# Shaping a minibinder for ComFB

The target is ComFB, a competence protein from Anaerovibrio, and the sequence used may cover just one domain of it. The binder is a 67-residue minibinder with two helices. All structures and outcomes here are predictions from a structural model, unverified by measurement.

Target sequence: MVDIMAGKLTSDMLKDLTVTNVMEMVVDEQFPIVMQKFPGACCCTQCLSDIKALALNNLKPHYVSSDRGNLFERINTSDMMVKVDVLRAMTEAAEKVTRNPRHE

Starting binder: QNLLLSPRQMRAEEEDFVDQAIRAARARRGEGGEEGEEKLSDAEVRRRVRRAFRAVRRALRRARAAQ

Computed backbone of the complex, before any changes:
């Protein structure tokens, strides 16, 4: 008899899990386009990280556990509704961070 | 200097998004379907894109006012 508790969950097993928030990948792709709209914005690592975090916190996450590469390409080439929502969230985030930067 | 997009540029960008989004939504309706995949009408696509661009304009306006 196999006992499920005998195959106890370990932290190494959790590291092997493949779960991806596709929205993070879309945000990364859109970064240069958004920052072009804010030529006065600071592009230091802290400000970019703050923009990314704030934008992601204002997007509905889209977690997947399947072929990331194929799903990625599908999102990038055909889902304009995701792209426009990311544009909105990143634009709002860039405005807020530029108004109150943490780097100084 | 011009640190932000002009209203004319923003309108052009919005219309490009609307056109591309409508073409993509029509292609999804024409492909036949993966079940559960959301299929939006032209009107719903237009409404959602315009709402997003209103938020973009609001954010850019606030950035200008802060400078």
């Amino acid at each position: 008899m196999v006992d499920i508790m005998a195959g106890k969950l370990t932290s190494d097993m959790l590291k092997d899990l493949t779960v991806t928030n596709v929205m993070e990948m879309v945000v990364d792709e859109q970064f240069p386009i958004v920052m072009q709209k804010f030529p006065g914005a600071c592009c230091c690592t802290q400000c970019l990280s703050d923009i990314k975090a704030l934008a992601l916190n204002n997007l509905k996450p889209h977690y997947v556990s399947s072929d990331r590469g194929n799903l990625f390409e599908r999102i990038n080439t055909s889902d304009m509704m995701v792209k426009v929502d990311v544009l909105r969230a990143m634009t709002e985030a860039a405005e807020k961070v530029t108004r109150n930067p943490r780097h100084e | 200097q011009n640190l932000l997009l002009s209203p004319r540029q923003m309108r052009a960008e919005e219309e490009d998004f609307v056109d591309q989004a409508i073409r993509a939504a029509r292609a999804r309706r024409g492909e036949g379907g993966e079940e559960g995949e959301e299929k939006l009408s032209d009107a719903e696509v237009r409404r959602r894109v315009r709402r997003a661009f209103r938020a973009v304009r609001r954010a850019l306006r606030r950035a200008r006012a802060a400078q």

The site is mostly helical. It includes the target's hydrophobic Met80, Met81, Val84 and Leu87, its polar Thr91, and its charged Lys37, Arg88 and Glu95, with Phe38 and Pro39 in an adjoining loop. Each design makes replacements in the template, the best binder so far, and is compared with it.

## 1. Ala59Gly + Arg62Ser

True or false: Ala59Gly + Arg62Ser would favor binding to the target? False; predicted binding is far worse, and the starting binder remains the template.

In the template's second helix, Ala59 rests against the target's Thr91 and Glu95, while Arg62 forms a salt bridge with Glu95. The new design cannot be placed reliably on the target. Glycine tends to loosen a helix and serine gives up the charge, so either could be responsible.

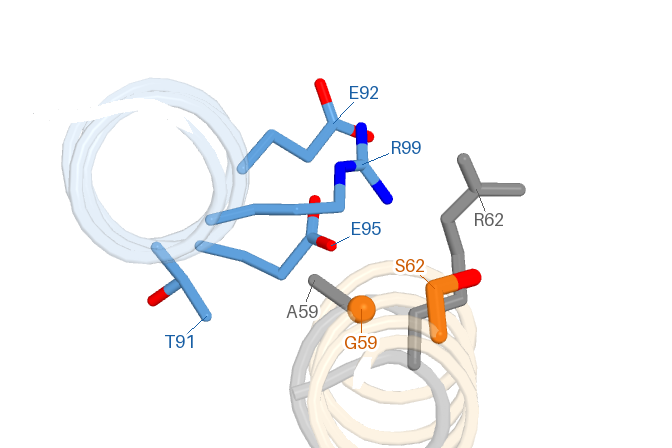
Ala59Gly + Arg62Ser, laid onto the template's pose near the target's Thr91, Glu92, Glu95 and Arg99, with old side chains gray, new ones orange and target residues blue. Here and below, any dashes link polar atoms that lie close in one sampled model; the description keeps to bonds found in a majority of the models.

## 2. Ala52Val

Should Ala52Val be considered a gain-of-binding variant? No, it is predicted to lose binding and is dropped.

The binder's Ala52, in the second helix, sits against the target's Val84. Valine keeps that contact and reaches Arg88, but the binder's Ala21 loses its contact with the target's Met80. The branched side chain may wedge the surfaces slightly apart.

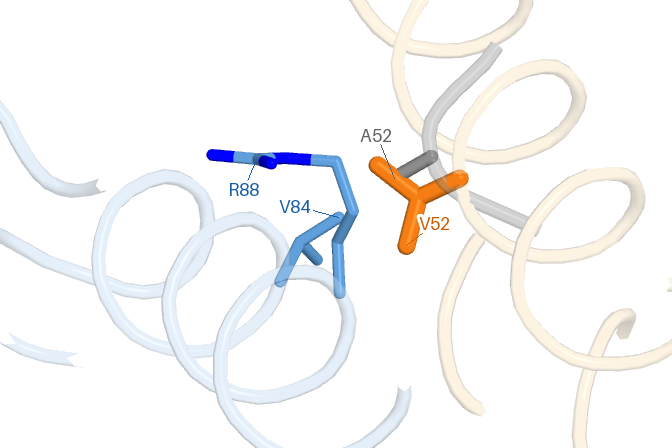
Ala52Val beside the target's Val84 and Arg88.

## 3. Ala21Val + Glu37Tyr

Is Ala21Val + Glu37Tyr bad news for binding? Yes, predicted binding suffers, and the template stays.

The binder's Ala21, in the first helix, lies against the target's Met80, while its loop residue Glu37 has no lasting target contact. With both replaced, no dependable pose emerges. Crowding at position 21 is plausible, though the loop replacement cannot be ruled out.

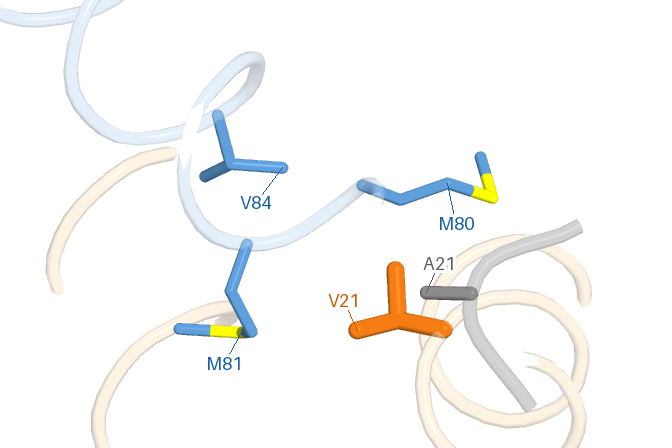
Ala21Val near the target's Met80, Met81 and Val84.

## 4. Gln20Asn

Is binding worse or better with Gln20Asn? Neither; it is predicted to be about the same, so Gln20 stays.

This first-helix glutamine leans on the target's Met80. Asparagine, one carbon shorter, only grazes it, suggesting that this particular contact contributes little.

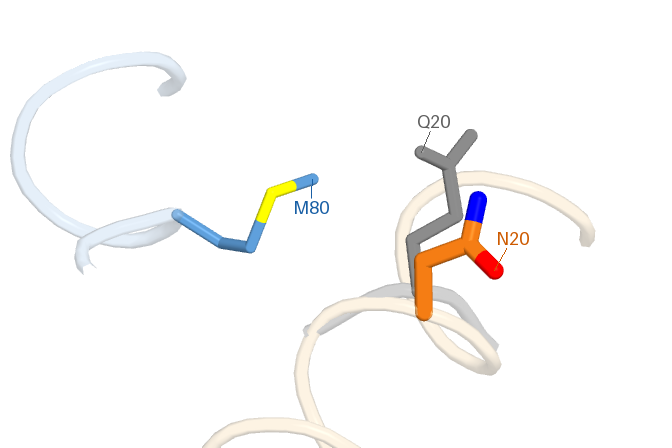
Gln20Asn beside the target's Met80.

## 5. Val45Tyr + Arg48Val

Does Val45Tyr + Arg48Val disrupt association with the target? Yes, it is predicted to do so severely, and the pair is discarded.

Both second-helix positions face the target's Met81, which Val45 brushes and Arg48 presses against. The new design has no credible pose. Tyrosine may be too bulky, or valine too short to stand in for arginine's long chain; this design cannot separate the two.

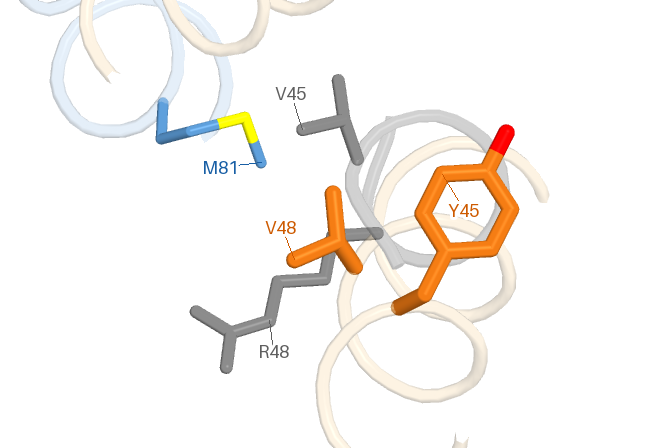
Val45Tyr + Arg48Val, laid onto the template's pose beside the target's Met81.

## 6. Ala63Asn

What does Ala63Asn do to affinity? Predicted affinity decreases, so alanine is kept.

Late in the binder's second helix, Ala63 meets the target's Phe38, and asparagine does too. The contacts therefore don't explain the loss. A polar amide may be a poorer neighbor for the ring, and asparagine is also less suited to a helix.

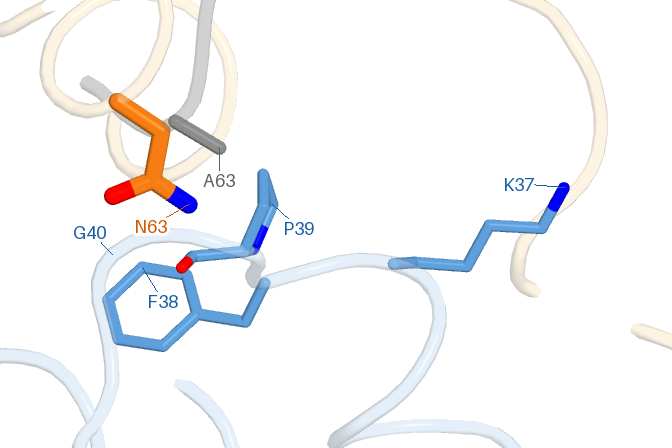
Ala63Asn near the target's Lys37, Phe38, Pro39 and Gly40, with the template laid onto the new pose.

## 7. Ala21Gly + Ala52Gly

True or false: Ala21Gly + Ala52Gly would favor binding? False; the model expects weaker binding, and the template is unchanged.

The binder's two alanines rest on the target's Met80 and Val84, respectively. Gly21 only skims Met80 and Met81, and Gly52 only skims Val84 and Arg88. Thinner packing or looser helices could explain the result, but the cost need not be shared equally.

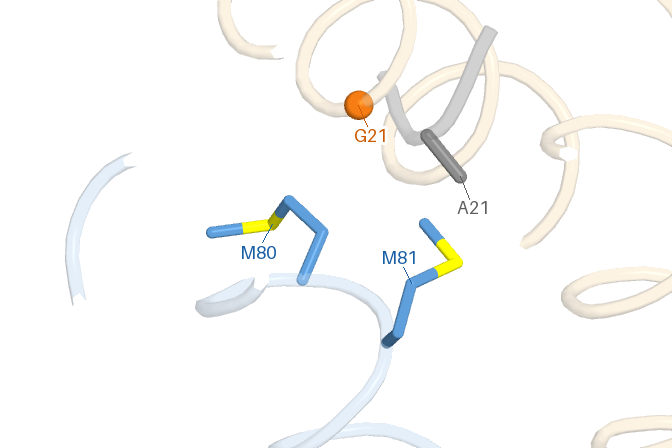
Ala21Gly beside the target's Met80 and Met81.

## 8. Arg62Glu

Does Arg62Glu count as a gain-of-binding variant? No, it loses binding in the prediction and is set aside.

The binder's Arg62 pairs with the target's Glu95, though it also lies near the positive Arg99. Glutamate still touches Glu95 but puts one negative charge beside another. Attraction has probably turned into repulsion.

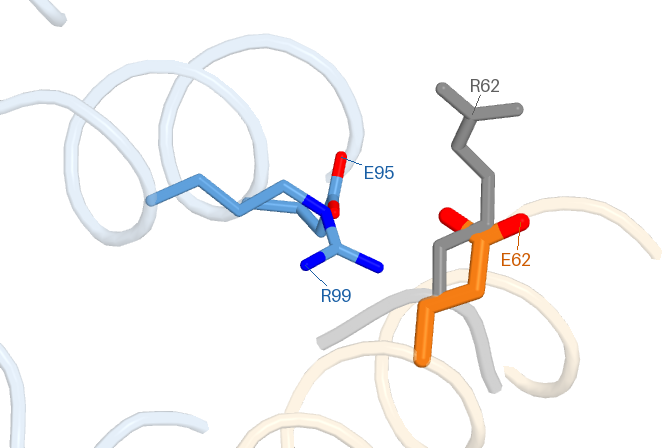
Arg62Glu near the target's Glu95 and Arg99.

## 9. Leu4Glu + Ala59Phe

Is Leu4Glu + Ala59Phe bad news for binding? Yes, predicted binding suffers badly, and neither replacement is kept.

Leu4, in the binder's opening loop, just reaches the target's Lys37, while Ala59 fits against Thr91 and Glu95. The model finds no trustworthy pose for the pair. A phenyl ring may not fit where a methyl group sat, although its effect is not isolated here.

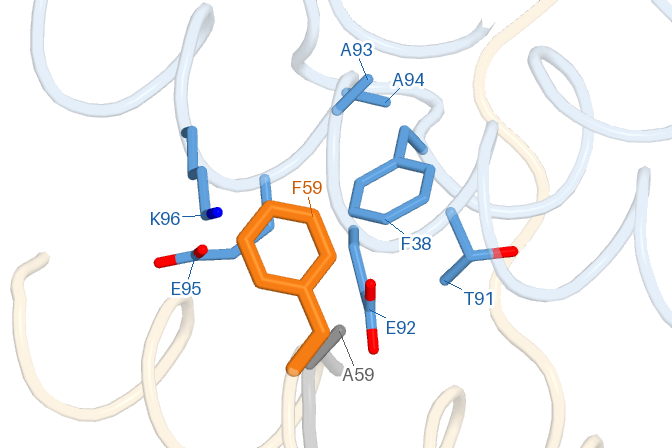
Ala59Phe, laid onto the template's pose near the target's Phe38, Thr91, Glu92 and Glu95.

## 10. Arg62Gln

Is binding worse or better with Arg62Gln? Worse, the model predicts, so arginine stays.

Neutral glutamine loses the salt bridge and makes only glancing contact with the target's Glu95 and Arg99. Since an uncharged side chain also falls short, avoiding repulsion seems insufficient: binder position 62 appears to benefit from a positive charge.

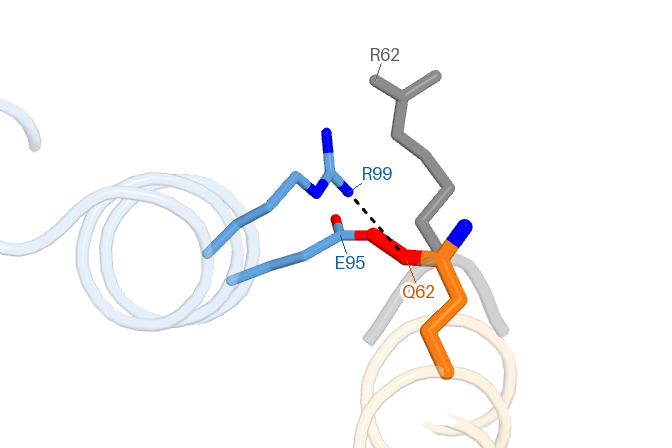
Gln replacing Arg62 near the target's Glu95 and Arg99.

## 11. Leu3Ile + Ala21Tyr

Does Leu3Ile + Ala21Tyr disrupt association? Yes, modelled association is much weaker, and the pair is dropped.

In the template, the loop residue Leu3 lies against the target's Pro39 and Ala21 against Met80. The new design has no reliable placement. Tyrosine is the more drastic change and, like valine earlier, may crowd position 21, but neither is tested alone.

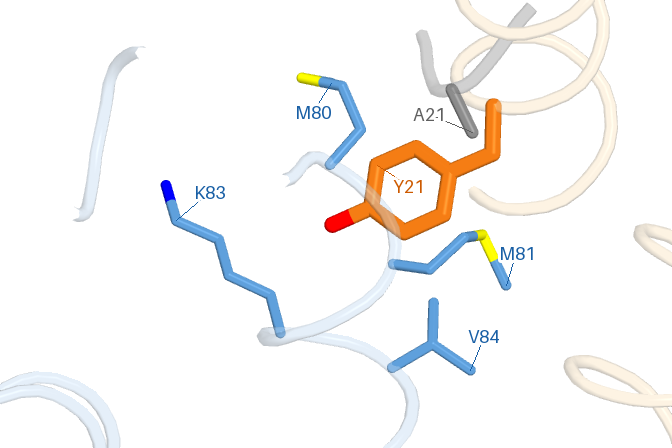
Ala21Tyr near the target's Met80, Met81, Lys83 and Val84.

## 12. Leu40Phe + Arg62Glu

How does Leu40Phe + Arg62Glu affect affinity? Computed affinity decreases, and the template stands.

In the loop between the binder's helices, phenylalanine turns Leu40's faint contact with the target's Met81 into a firm one. Glu62 again places a like charge beside the target's Glu95. Arg62Glu is unfavorable alone, and any benefit from the ring is too small to make up for it.

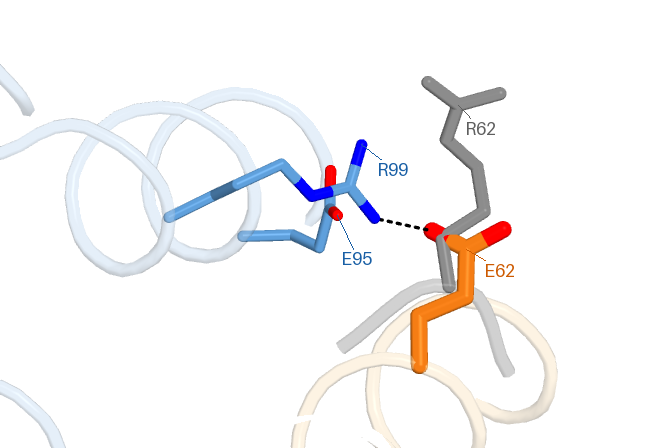
Arg62Glu beside the target's Glu95 and Arg99.

## 13. Leu4Gly + Arg28Lys

True or false: Leu4Gly + Arg28Lys would favor binding? True; predicted binding improves, and this design becomes the template.

Arg28, in the binder's first helix, only brushes the target's Ser78, whereas lysine forms a salt bridge with Asp79. Position 4 trades a faint contact with the target's Lys37 for an equally faint one with Pro39. The salt bridge is the likelier cause, though the replacements arrive together.

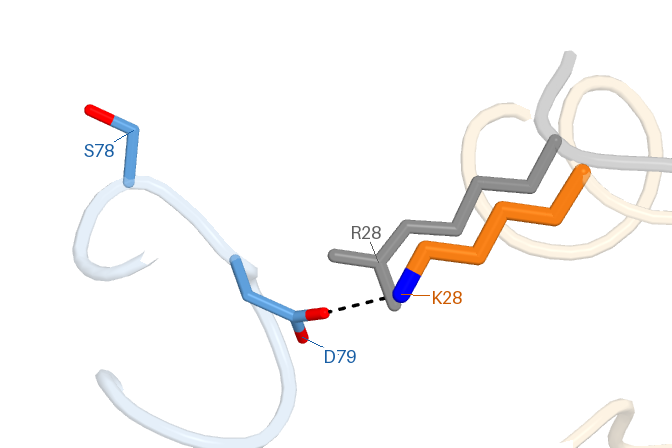
Arg28Lys near the target's Ser78 and Asp79.

## 14. Leu5Phe + Glu13Ala

Should Leu5Phe + Glu13Ala be considered a gain-of-binding variant? No, it is expected to lose binding and is not carried forward.

In the binder's opening loop, phenylalanine sits more firmly against the target's Lys37 than Leu5 does. In the first helix, however, alanine removes Glu13's salt bridge with that lysine. The binder's Lys28 also lets go of Asp79, and its Ala21 loses contact with Met80. The added packing apparently cannot offset these losses.

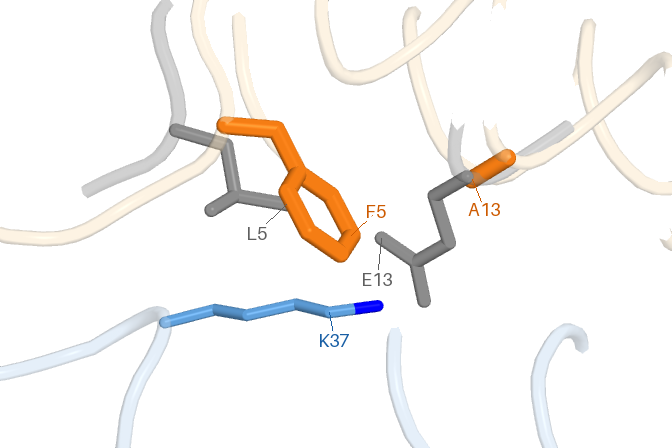
Leu5Phe + Glu13Ala beside the target's Lys37.

## 15. Val56Ile

Is Val56Ile bad news for binding? No, good news: predicted binding rises, and Ile56 joins the template.

Val56, in the binder's second helix, nestles against the target's Leu87 and Thr91. Isoleucine keeps those contacts and extends to Arg88, although the binder's Phe53 loses its contact with Leu87. The extra carbon probably fills spare room while keeping the surface hydrophobic.

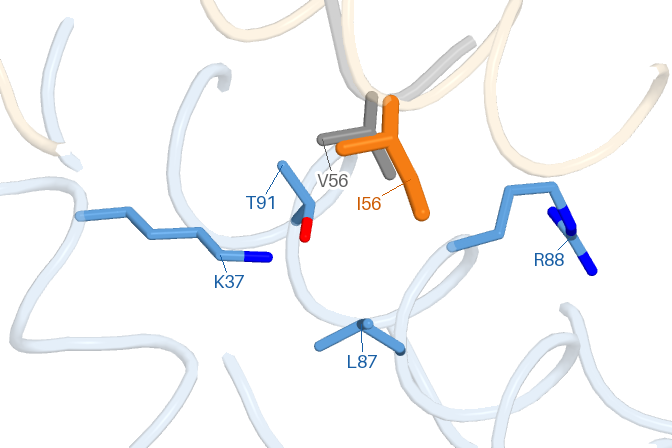
Val56Ile among the target's Lys37, Leu87, Arg88 and Thr91.

## 16. Ala21Gly + Ala24Gln

Is binding worse or better with Ala21Gly + Ala24Gln? Better, by prediction, and both enter the template.

Ala24, in the binder's first helix, has no lasting target contact. Glutamine hydrogen-bonds to the backbone of the target's Ser78 and Met80 and lies against Met80. Position 21 only skims Met80 and Met81, before and after. The binder's Leu40 and Val45 also settle against Met81.

The new hydrogen bonds offer a likely explanation, but glycine may help by letting the surfaces approach. Its presence in design 7 as well shows why one replacement cannot be judged from a pair.

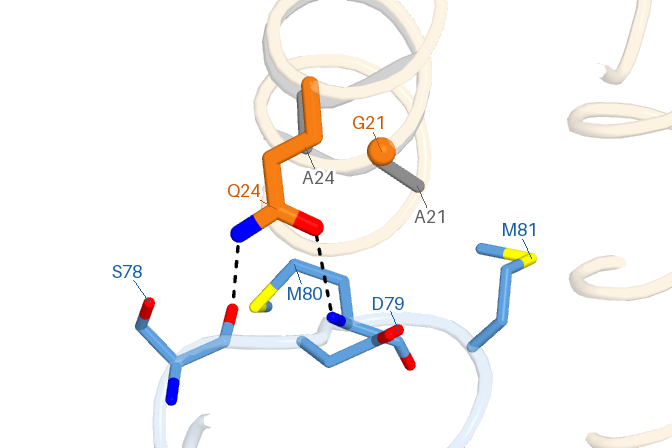
Ala21Gly + Ala24Gln near the target's Ser78, Asp79, Met80 and Met81.

## 17. Ala59Tyr

Does Ala59Tyr disrupt association? Yes, predicted association is far weaker, so alanine stays.

In this template, Ala59 rests on the target's Thr91 and Glu92. Tyrosine instead meets Phe38, Ala94 and Glu95 and hydrogen-bonds to the backbone of Pro39 and Ala41, and the pose shifts. The binder's Ala52 and Phe53 leave the target's Val84, although Val49 now reaches it. The binder's Phe17 leaves Lys83, and its Arg51 comes against the like-charged Arg88. The ring seems to win its contacts by displacing the rest of the interface.

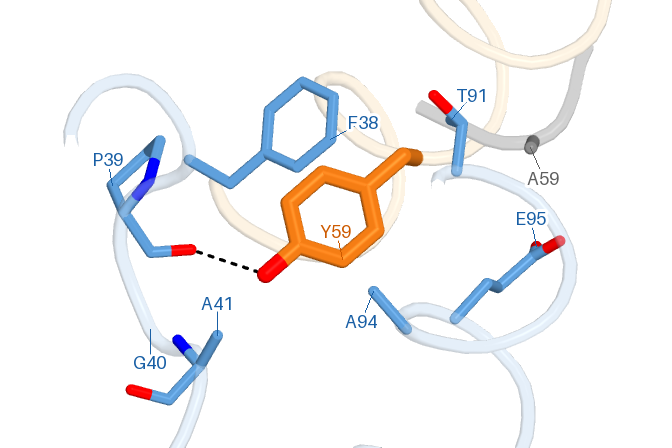
Ala59Tyr near the target's Phe38, Pro39, Ala41, Thr91, Ala94 and Glu95.

## 18. Arg62Lys

What effect does Arg62Lys have on affinity? No discernible effect is predicted, and the template keeps arginine.

Lysine still lies along the target's Glu95, but without a defined salt bridge. Taken with the glutamate and glutamine results, this suggests that a long, positive side chain matters more than the exact pairing.

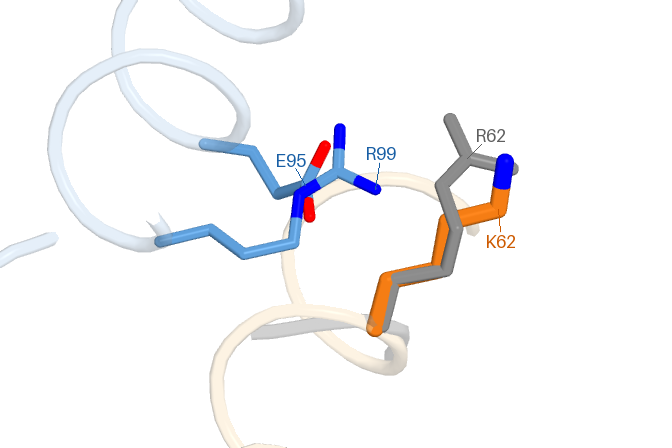
Arg62Lys near the target's Glu95 and Arg99.

## 19. Asn2Gly + Ala59Ser

True or false: Asn2Gly + Ala59Ser would favor binding? False; predicted binding is essentially unaffected, and the template stays.

Position 2, in the binder's opening loop, grazes the target's Pro39 either way. Serine preserves Ala59's contacts with Thr91 and Glu92 and adds Glu95. It is probably small enough to fit where the aromatic rings do not.

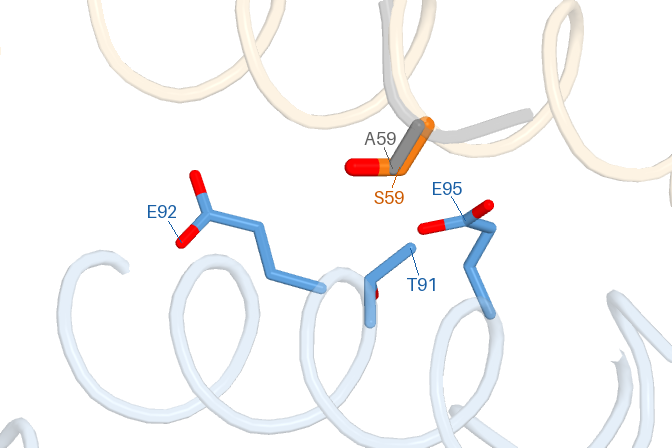
Ala59Ser beside the target's Thr91, Glu92 and Glu95.

## The final binder and what ComFB asks of it

The best binder is design 16, carrying Leu4Gly + Ala21Gly + Ala24Gln + Arg28Lys + Val56Ile. Its predicted binding is far better than the starting binder's, and its interface is modelled with confidence.

Final binder: QNLGLSPRQMRAEEEDFVDQGIRQARAKRGEGGEEGEEKLSDAEVRRRVRRAFRAIRRALRRARAAQ

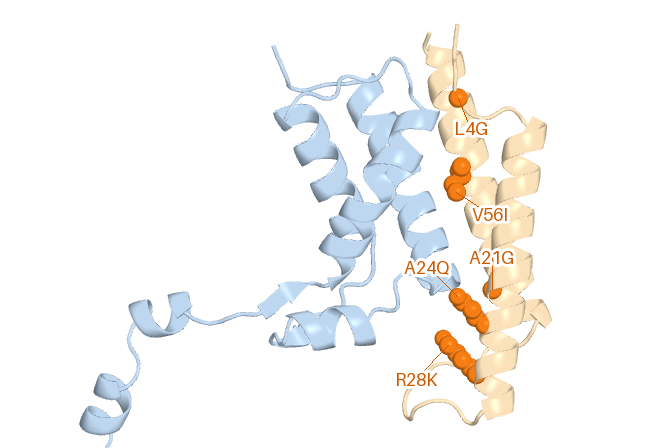
The whole final complex, with the target pale blue, the binder pale orange and the side chains that differ from the start as orange spheres.

The predictions favor a closely fitted hydrophobic center. The binder's Phe17 covers the target's Met80, Lys83, Val84 and Leu87, and its Ala52 and Phe53 meet Val84. Binder residues Leu40, Val45, Arg48 and Val49 surround the target's Met81. At position 56, isoleucine is preferred to valine against the target's Leu87, Arg88 and Thr91, while the binder's Leu60 and Ala63 meet Phe38.

Around that center, they favor matching polar partners: binder Glu13 for the target's Lys37, Lys28 for Asp79, Gln24 for the backbone of Ser78 and Met80, and arginine or lysine at 62 for Glu95. The evidence for positions 13, 24 and 28 comes from paired replacements and is less certain.

Where the surfaces come close, the predictions favor small side chains: alanine at binder positions 52 and 63, alanine or serine at 59, and probably glycine or alanine at 21. They argue against aromatic rings at 59, added bulk at 21 or 52, glutamate or glutamine at 62, and new contacts that come at the price of shifting the whole binder.